Researcher: The target is a cyanovirin-N domain-containing protein from Zymoseptoria tritici.

Target sequence: MAPIFTYAVAALAFAQSAYAVVYAARCKFGNPLVQNNRITRAVCDLTNEHTTKDGSWHYVEVDNECKYLAGDNPRDQPGWAVFVKYCTYYKGVPDA

Starting antibody Fv, numbered sequentially along each chain: VH: QVQLQESGPGLVKPSETLSLTCAVSGYSISDSATWGWIRQPPGKGLEWIGSIQPLGFTKYNPSLKSRVTISVDTSKNQFSLKLSSVTAADTAVYYCAGFDVVNSLNLNWGQGTLVTVSS VL: QSVLTQPPSVSAAPGQKVTISCSGSSSNGGDDYFSWYQQLPGTAPKKLIYDNNKRPSGIPDRFSGSKSGTSATLGITGLQTGDEADYYCGTENVNTKIVFGGGTKLEIK

Structure prediction before any mutation:
Amino acid sequence: MAPIFTYAVAALAFAQSAYAVVYAARCKFGNPLVQNNRITRAVCDLTNEHTTKDGSWHYVEVDNECKYLAGDNPRDQPGWAVFVKYCTYYKGVPDA
Amino acid sequence: QVQLQESGPGLVKPSETLSLTCAVSGYSISDSATWGWIRQPPGKGLEWIGSIQPLGFTKYNPSLKSRVTISVDTSKNQFSLKLSSVTAADTAVYYCAGFDVVNSLNLNWGQGTLVTVSS
Amino acid sequence: QSVLTQPPSVSAAPGQKVTISCSGSSSNGGDDYFSWYQQLPGTAPKKLIYDNNKRPSGIPDRFSGSKSGTSATLGITGLQTGDEADYYCGTENVNTKIVFGGGTKLEIK
Repeated sequence: MAPIFTYAVAALAFAQSAYAVVYAARCKFGNPLVQNNRITRAVCDLTNEHTTKDGSWHYVEVDNECKYLAGDNPRDQPGWAVFVKYCTYYKGVPDA
Repeated sequence: QVQLQESGPGLVKPSETLSLTCAVSGYSISDSATWGWIRQPPGKGLEWIGSIQPLGFTKYNPSLKSRVTISVDTSKNQFSLKLSSVTAADTAVYYCAGFDVVNSLNLNWGQGTLVTVSS
Repeated sequence: QSVLTQPPSVSAAPGQKVTISCSGSSSNGGDDYFSWYQQLPGTAPKKLIYDNNKRPSGIPDRFSGSKSGTSATLGITGLQTGDEADYYCGTENVNTKIVFGGGTKLEIK
């Protein structure tokens, strides 16, 4: 019978590596609301500058997505409040 | 059309503080633009001094950072430059300018004002 | 120091075409947006190009700009004697950093 201790250690290490989820944030405008790519990029860059400056918030140009890492709730990430602040400042509607 | 106009003393003594104001018309300074100061010593190129966004995000040229303060007065639609401890090397034409890459707007430069640092 | 490199001078004859290069070496926290400025002797810089390739109102289409990676090019066609000036490239980004090239003197023969 395989040791329960060995299985539990491997399971915890694997489960911890799976908690990081990639999300996309956007700044939307108009009626109907659609993403503005230029402003979403600007807000994404400002969010990274005013949080960790480590690229945990980064704009992927080929996808036109402001990508960031969070847990189960994308809006509990501390940078979300910064993204909301700048998107609202530019008169957009933040969405994630 | 957005217009920018520098004002302030044209002569400053060494070791004193250079103080300039830029008045902006035709655009609200509290809107989503970047406001900057640029200088040009006689016969030389353009040197960025620093910039400010109204939410308080500020960047300064590292070579000047210890001596520079840029501030905004939204009630007067103005922004300002203070450069402390000046020397003859700070003699230049000083320009204020607006930049708005977020909205892709063309904002103007001021006409420039010569500031001479001399005893 | 500028991180934007321009040739110190270029020359061409009236009616000809010239290009002025602006070579960058790095981005400073996101995408950079190029501008080009003309400075006639004794005057303030006048913006010719903003947002990489857009012309302000009143700038004729014989002035053009382009961007490739961290570098940019100003093109001027139909050269006139009044085009003799210093030309500067500049970059800006949303993080309020601005950089200028060292300038290029355009001489008209």

Modeller: Every structure and outcome here is computed, and no affinity has been measured.

Researcher: The first trial is H:Ser32Thr + H:Gln53Tyr + L:Asn93Tyr, with H: and L: marking the antibody's heavy and light chains and target residues left unprefixed. H:Ser32 rests against Tyr89 and Tyr90, H:Gln53 grazes Leu46 and Tyr90, and L:Asn93 has no steady contact. Is this predicted to bind better than the start?

Modeller: Yes, and it becomes the reference, our best design so far. H:Thr32 keeps both tyrosines, H:Tyr53 lies against Leu46, and L:Tyr93 has no steady partner. The pose shifts, bringing H:Pro54 and H:Val101 onto Tyr90. Better hydrophobic packing may explain the gain, but no single substitution can be credited.

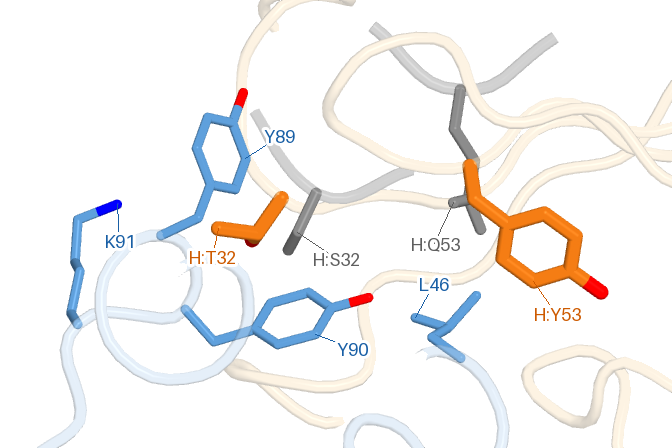
H:Ser32Thr and H:Gln53Tyr near Leu46, Tyr89 and Tyr90, with old side chains gray, new ones orange and target residues blue. In every panel, a dashed line is a polar contact in that particular model; the text goes by what most predictions agree on, which may be fewer bonds.

Researcher: In CDR-H3, H:Val101 contacts Arg38 and Tyr90. Does H:Val101Ile enhance the predicted affinity?

Modeller: Yes, and it is carried forward. Isoleucine sits against Ile39 and Tyr90, where its extra carbon probably fills a nonpolar space more fully.

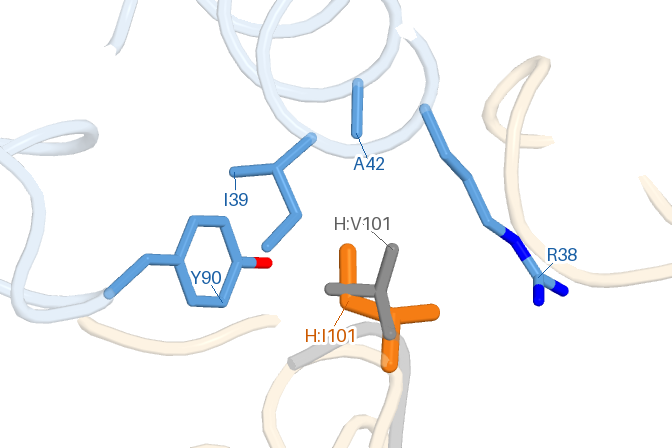
H:Val101Ile with Arg38, Ile39, Ala42 and Tyr90.

Researcher: H:Pro54 in CDR-H2 leans on Tyr89 and Tyr90. Does H:Pro54Ala make the binder less effective?

Modeller: Yes, much less in the prediction, so the reference stands. Alanine touches both tyrosines and Tyr86, but H:Tyr53 leaves Leu46 and H:Ser30 loses its backbone hydrogen bond to Tyr89. Proline's rigidity may support the loop in this setting.

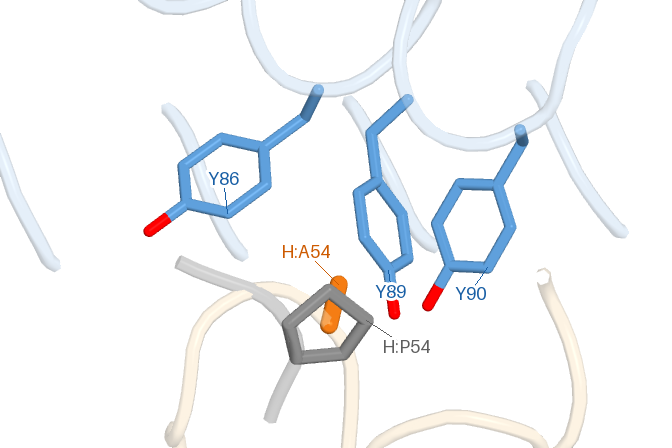
H:Pro54Ala with Tyr86, Tyr89 and Tyr90.

Researcher: H:Thr32 in CDR-H1 contacts Tyr90. Is the H:Thr32Tyr version a better binder?

Modeller: No, it is predicted to be poorer, and threonine stays. The ring reaches Tyr89, Tyr90 and Lys91, so lost contact is not the explanation. It may be too bulky to settle comfortably.

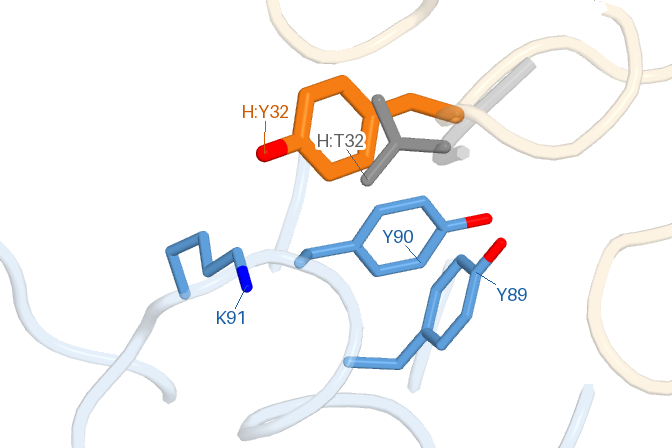
H:Thr32Tyr with Tyr89, Tyr90 and Lys91.

Researcher: Next is H:Pro54Ala + L:Gly29Ser. The proline lies against Tyr89 and Tyr90, while the CDR-L1 glycine has no steady contact. Is affinity enhanced?

Modeller: No, the computed affinity is diminished, and neither is kept. H:Ala54 touches Tyr86 and Tyr89, and L:Ser29 only brushes Arg41 and Glu61. H:Ser30 again loses its bond to Tyr89, and the serine seems to offer too little in return.

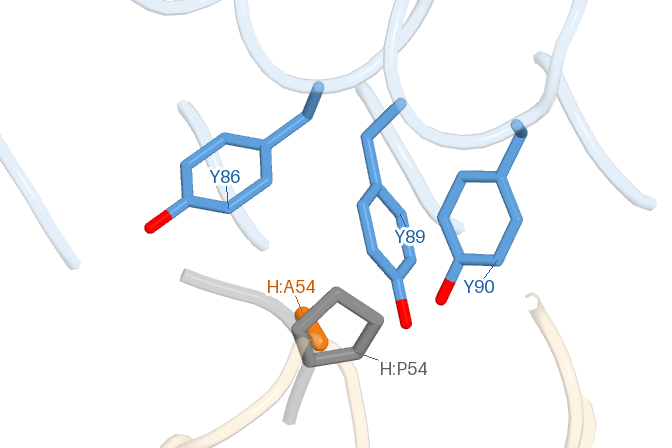
H:Pro54Ala beside Tyr86, Tyr89 and Tyr90.

Researcher: H:Asp31 hydrogen-bonds to Tyr89 through the backbone. Does H:Asp31Gly weaken binding?

Modeller: No, it is predicted to be equally effective, and the reference is unchanged. Glycine keeps that bond, which suggests the acidic side chain contributes little in this pose.

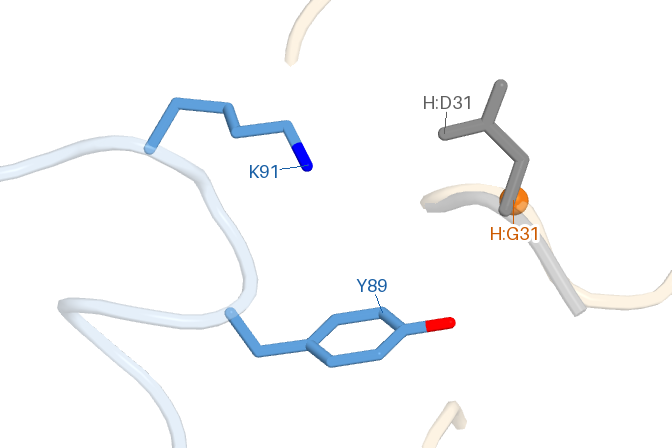
H:Asp31Gly with Tyr89 and Lys91.

Researcher: Now H:Pro54Ala + L:Asn95Gly. The proline contacts Tyr89 and Tyr90, and the CDR-L3 asparagine skims Arg41 and Asp45. Does this make a better binder?

Modeller: Yes, it is predicted to, and it becomes the reference. H:Ala54 now sits against Leu46 and Tyr86. L:Gly95 has no steady contact, but L:Tyr93 gains a hydrogen bond to Asp45, L:Gly29 a backbone bond to Arg41, and H:Asp31 a salt bridge to Lys91. These apparently outweigh the lost H:Ser30 bond and H:Leu55's departure from Lys85 and Tyr86. Since H:Pro54Ala alone fared badly, the glycine makes the difference here, perhaps by letting CDR-L3 settle differently. It is untested without the alanine.

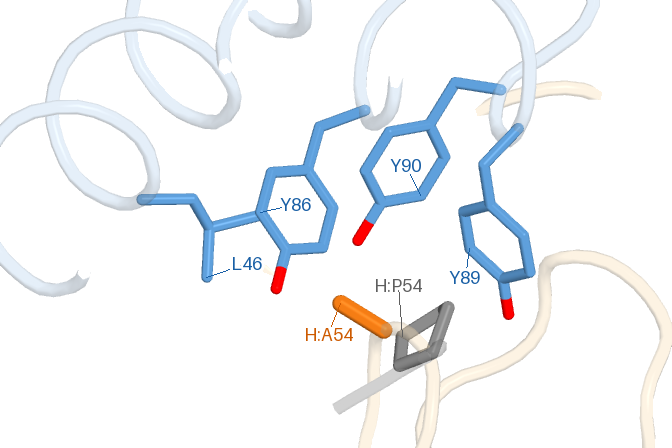
H:Pro54Ala with Leu46, Tyr86, Tyr89 and Tyr90.

Researcher: H:Asp31 now pairs with Lys91 as well as bonding to Tyr89. Does H:Asp31Gly enhance affinity in this reference?

Modeller: No, predicted affinity falls, so aspartate stays. The backbone bond survives, but the salt bridge goes. A substitution that was harmless earlier probably costs something now because the side chain has a partner.

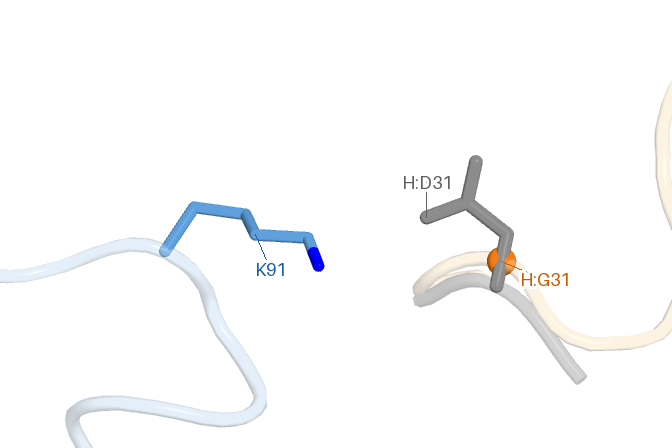
H:Asp31Gly beside Lys91.

Researcher: H:Ser104 in CDR-H3 has no steady target contact. Is H:Ser104Gly less effective?

Modeller: Yes, far less by prediction, and it is dropped. Glycine only grazes Arg38, while H:Ala54 leaves Leu46 and L:Gly29 loses its bond to Arg41. The effect looks indirect: serine may help hold the loop in shape.

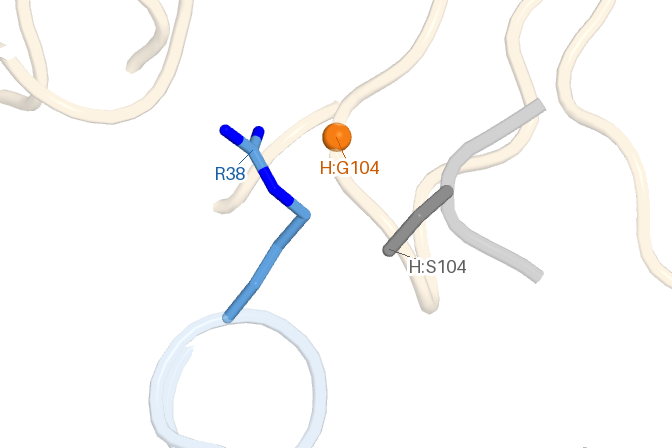
H:Ser104Gly near Arg38, with the old binder overlaid on the new pose.

Researcher: Consider H:Asp31Gly + L:Pro56Ala + L:Val94Asn. The aspartate engages Tyr89 and Lys91, the CDR-L2 proline has no steady contact, and the CDR-L3 valine lightly touches Arg38, Ala42 and Tyr90. Is this a better binder?

Modeller: No, it is predicted to be much poorer, and none is kept. L:Asn94 hydrogen-bonds to the Arg38 backbone, and L:Ala56 stays clear of the target. The Lys91 bridge and L:Gly29's bond are lost, and L:Asp31 comes near the like-charged Glu61. The missing bridge probably explains part of the drop, but the rest cannot be assigned.

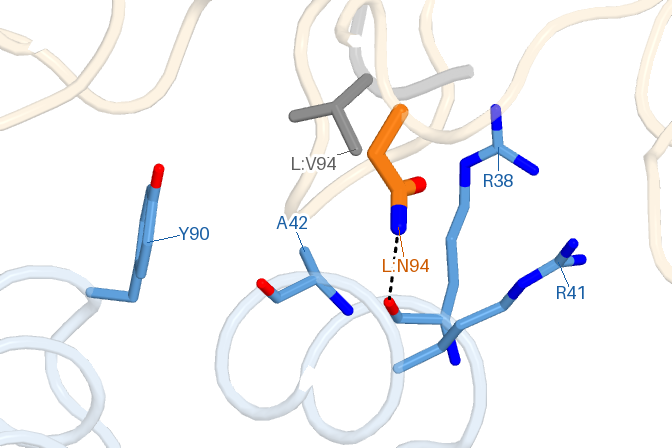
L:Val94Asn with Arg38, Arg41, Ala42 and Tyr90.

Researcher: L:Tyr93 lies against Arg41 and Asp45 and hydrogen-bonds to the latter. Does L:Tyr93Phe enhance affinity?

Modeller: No, modelled affinity is sharply diminished, so tyrosine stays. Phenylalanine contacts Arg41 and Ala42 but cannot bond to Asp45. Only the hydroxyl is removed, which points to that bond as an important anchor.

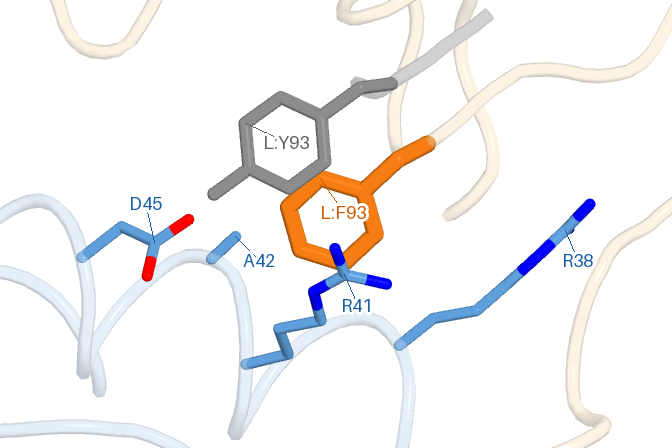
L:Tyr93Phe with Arg38, Arg41, Ala42 and Asp45.

Researcher: L:Gly29 has its backbone bond to Arg41. Does L:Gly29Ser make the binder less effective?

Modeller: No, the two are predicted to be equally effective, and glycine remains. Serine loses the bond and just brushes Arg41 and Glu61, so that bond appears dispensable.

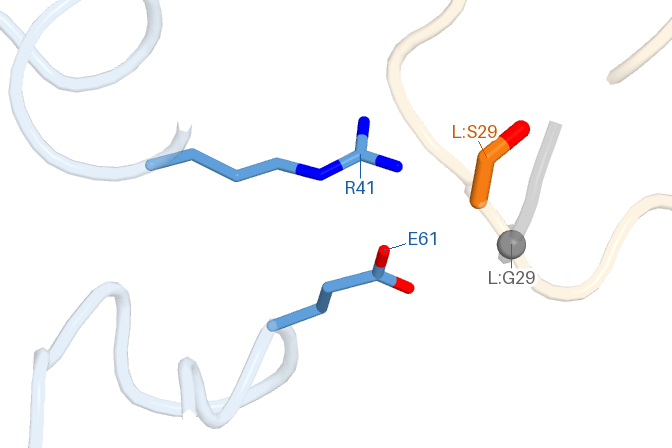
L:Gly29Ser with Arg41 and Glu61.

Researcher: Nearby, L:Asp31 makes only glancing contact with Arg41. Is L:Asp31Ala the better binder?

Modeller: No, it is computed to be far poorer, and is set aside. Alanine grazes Glu61, while over on the heavy chain H:Asp31 loses Lys91 and H:Ala54 leaves Leu46. The local contacts do not explain so large a drop, though attraction to Arg41 may help orient the antibody.

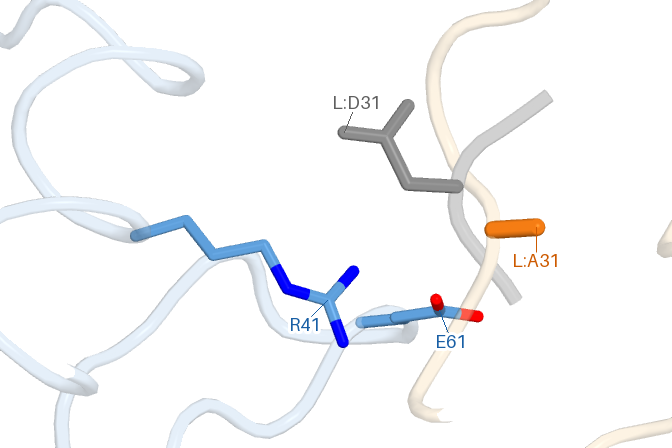
L:Asp31Ala with Arg41 and Glu61.

Researcher: Next comes H:Phe57Arg + L:Glu92Leu + L:Tyr93Asp. The CDR-H2 phenylalanine covers Leu46, Glu49 and His50, the glutamate pairs with Arg38, and the tyrosine contacts Arg41 and bonds to Asp45. Is affinity enhanced?

Modeller: No, the prediction is far worse, and the reference holds. No reliable pose emerges, so new contacts cannot be described. Removing a salt bridge and placing an acid near Asp45 are plausible causes, but the substitutions cannot be separated.

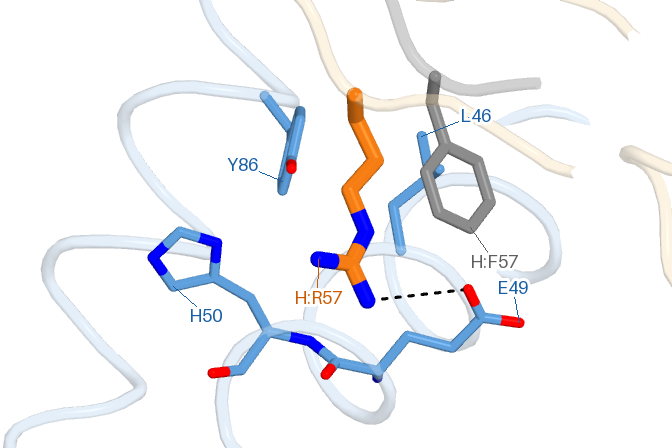
H:Phe57Arg with Leu46, Glu49, His50 and Tyr86.

Researcher: What about H:Tyr53His + H:Phe57Asn? The tyrosine rests on Leu46, and the phenylalanine on Leu46, Glu49 and His50. Is the binder less effective?

Modeller: Yes, the prediction is much weaker, and both are dropped. H:His53 hydrogen-bonds to Tyr90, and H:Asn57 bonds to His50 while touching Leu46. However, positions H:53 and H:54 both lose Leu46. The new polar bonds may be poor compensation for that packing, though neither substitution is tested alone.

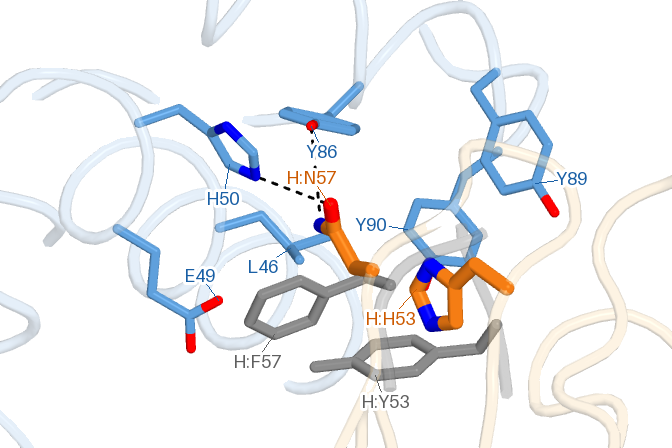
H:Tyr53His and H:Phe57Asn with Leu46, Glu49, His50 and Tyr90.

Researcher: With H:Phe57 still against Leu46, Glu49 and His50, is H:Phe57Ser on its own a better binder?

Modeller: Yes, it is predicted to be, and it becomes the reference. Serine only skims Leu46, His50 and Tyr86, while H:Leu55 regains Lys85. The ring is evidently not needed, and a small side chain may give the loop room to settle.

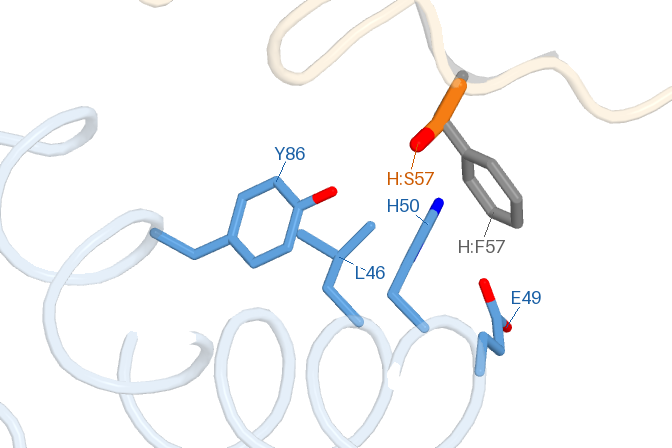
H:Phe57Ser with Leu46, Glu49, His50 and Tyr86.

Researcher: Now H:Asp31Gly + L:Gly29Ser + L:Val94Asn. The aspartate engages Tyr89 and Lys91, the glycine now grazes Glu61, and the valine brushes Ala42 and Tyr90. Is affinity enhanced?

Modeller: No, it is predicted to be diminished, so none carries forward. L:Asn94 hydrogen-bonds to Tyr90, L:Ser29 has no steady contact, and H:Gly31 keeps the backbone bond but not the Lys91 bridge. That loss is a likely contributor, given the earlier single substitution.

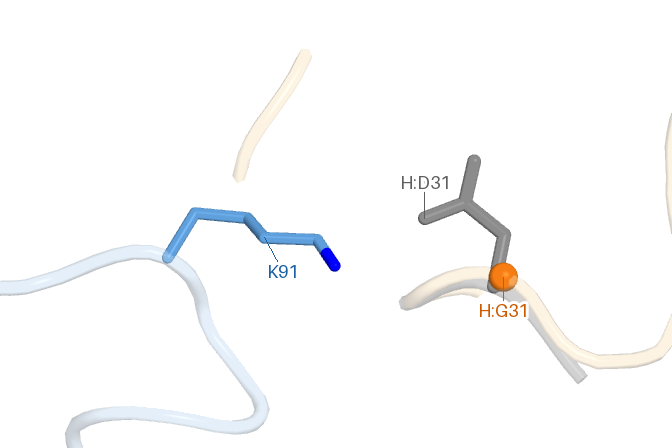
H:Asp31Gly next to Lys91.

Researcher: L:Asp51 in CDR-L2 forms a salt bridge with Arg38. Does L:Asp51Glu make the binder less effective?

Modeller: No, it is equally effective in the prediction, and aspartate is retained. Glutamate keeps the bridge and also lies along Arg38, suggesting that charge matters more than length here.

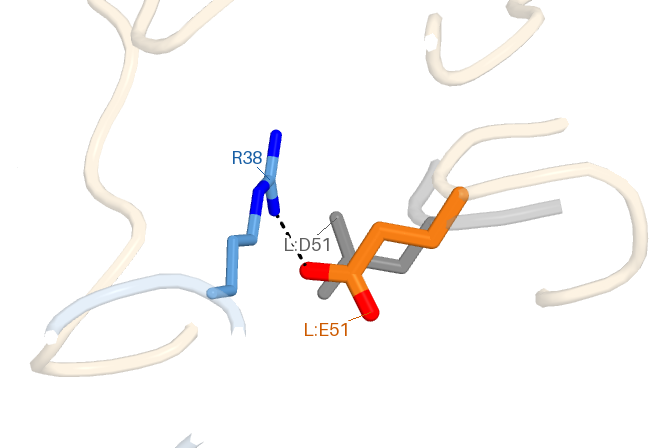
L:Asp51Glu with Arg38.

Researcher: Which design is best overall?

Modeller: The one carrying H:Ser32Thr + H:Gln53Tyr + H:Pro54Ala + H:Phe57Ser + H:Val101Ile + L:Asn93Tyr + L:Asn95Gly. It is predicted to bind far better than the start, with a confidently modelled interface.

Its sequence: VH: QVQLQESGPGLVKPSETLSLTCAVSGYSISDTATWGWIRQPPGKGLEWIGSIYALGSTKYNPSLKSRVTISVDTSKNQFSLKLSSVTAADTAVYYCAGFDIVNSLNLNWGQGTLVTVSS VL: QSVLTQPPSVSAAPGQKVTISCSGSSSNGGDDYFSWYQQLPGTAPKKLIYDNNKRPSGIPDRFSGSKSGTSATLGITGLQTGDEADYYCGTEYVGTKIVFGGGTKLEIK

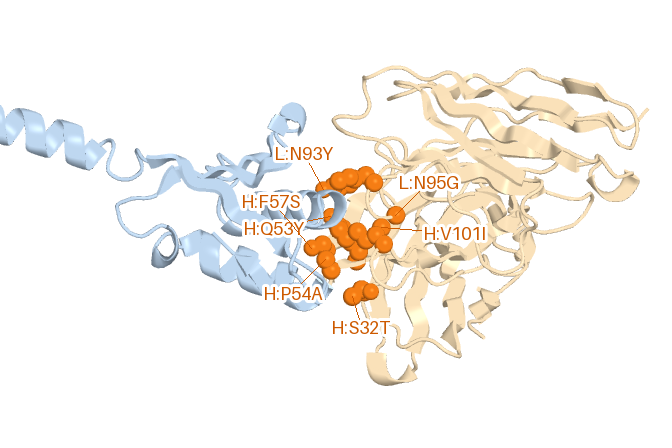
The whole final complex, with the target pale blue, the binder pale orange and side chains that differ from the start as orange spheres.

Researcher: What does this target want from a binder?

Modeller: The predictions favor nonpolar packing on its helices, supported by specific polar partners. H:Tyr53 and H:Ala54 cover Leu46, H:Leu55 meets Lys85 and Tyr89, H:Ile101 and H:Val102 cover Ile39, and H:Thr32 and H:Val102 meet Tyr90. L:Tyr93 needs its hydroxyl for Asp45, and an acid at H:31 pays off once it reaches Lys91. Arg38 pairs with L:Glu92 and either acid at L:51, while H:Lys59 pairs with Glu49, although those bridges are never removed singly.

They also favor small side chains in places: serine at H:57, and glycine at L:95 alongside alanine at H:54. They argue against a bulky ring at H:32, that alanine without the glycine, and trimming H:Ser104 or L:Asp31, both of which seem to matter despite little direct contact.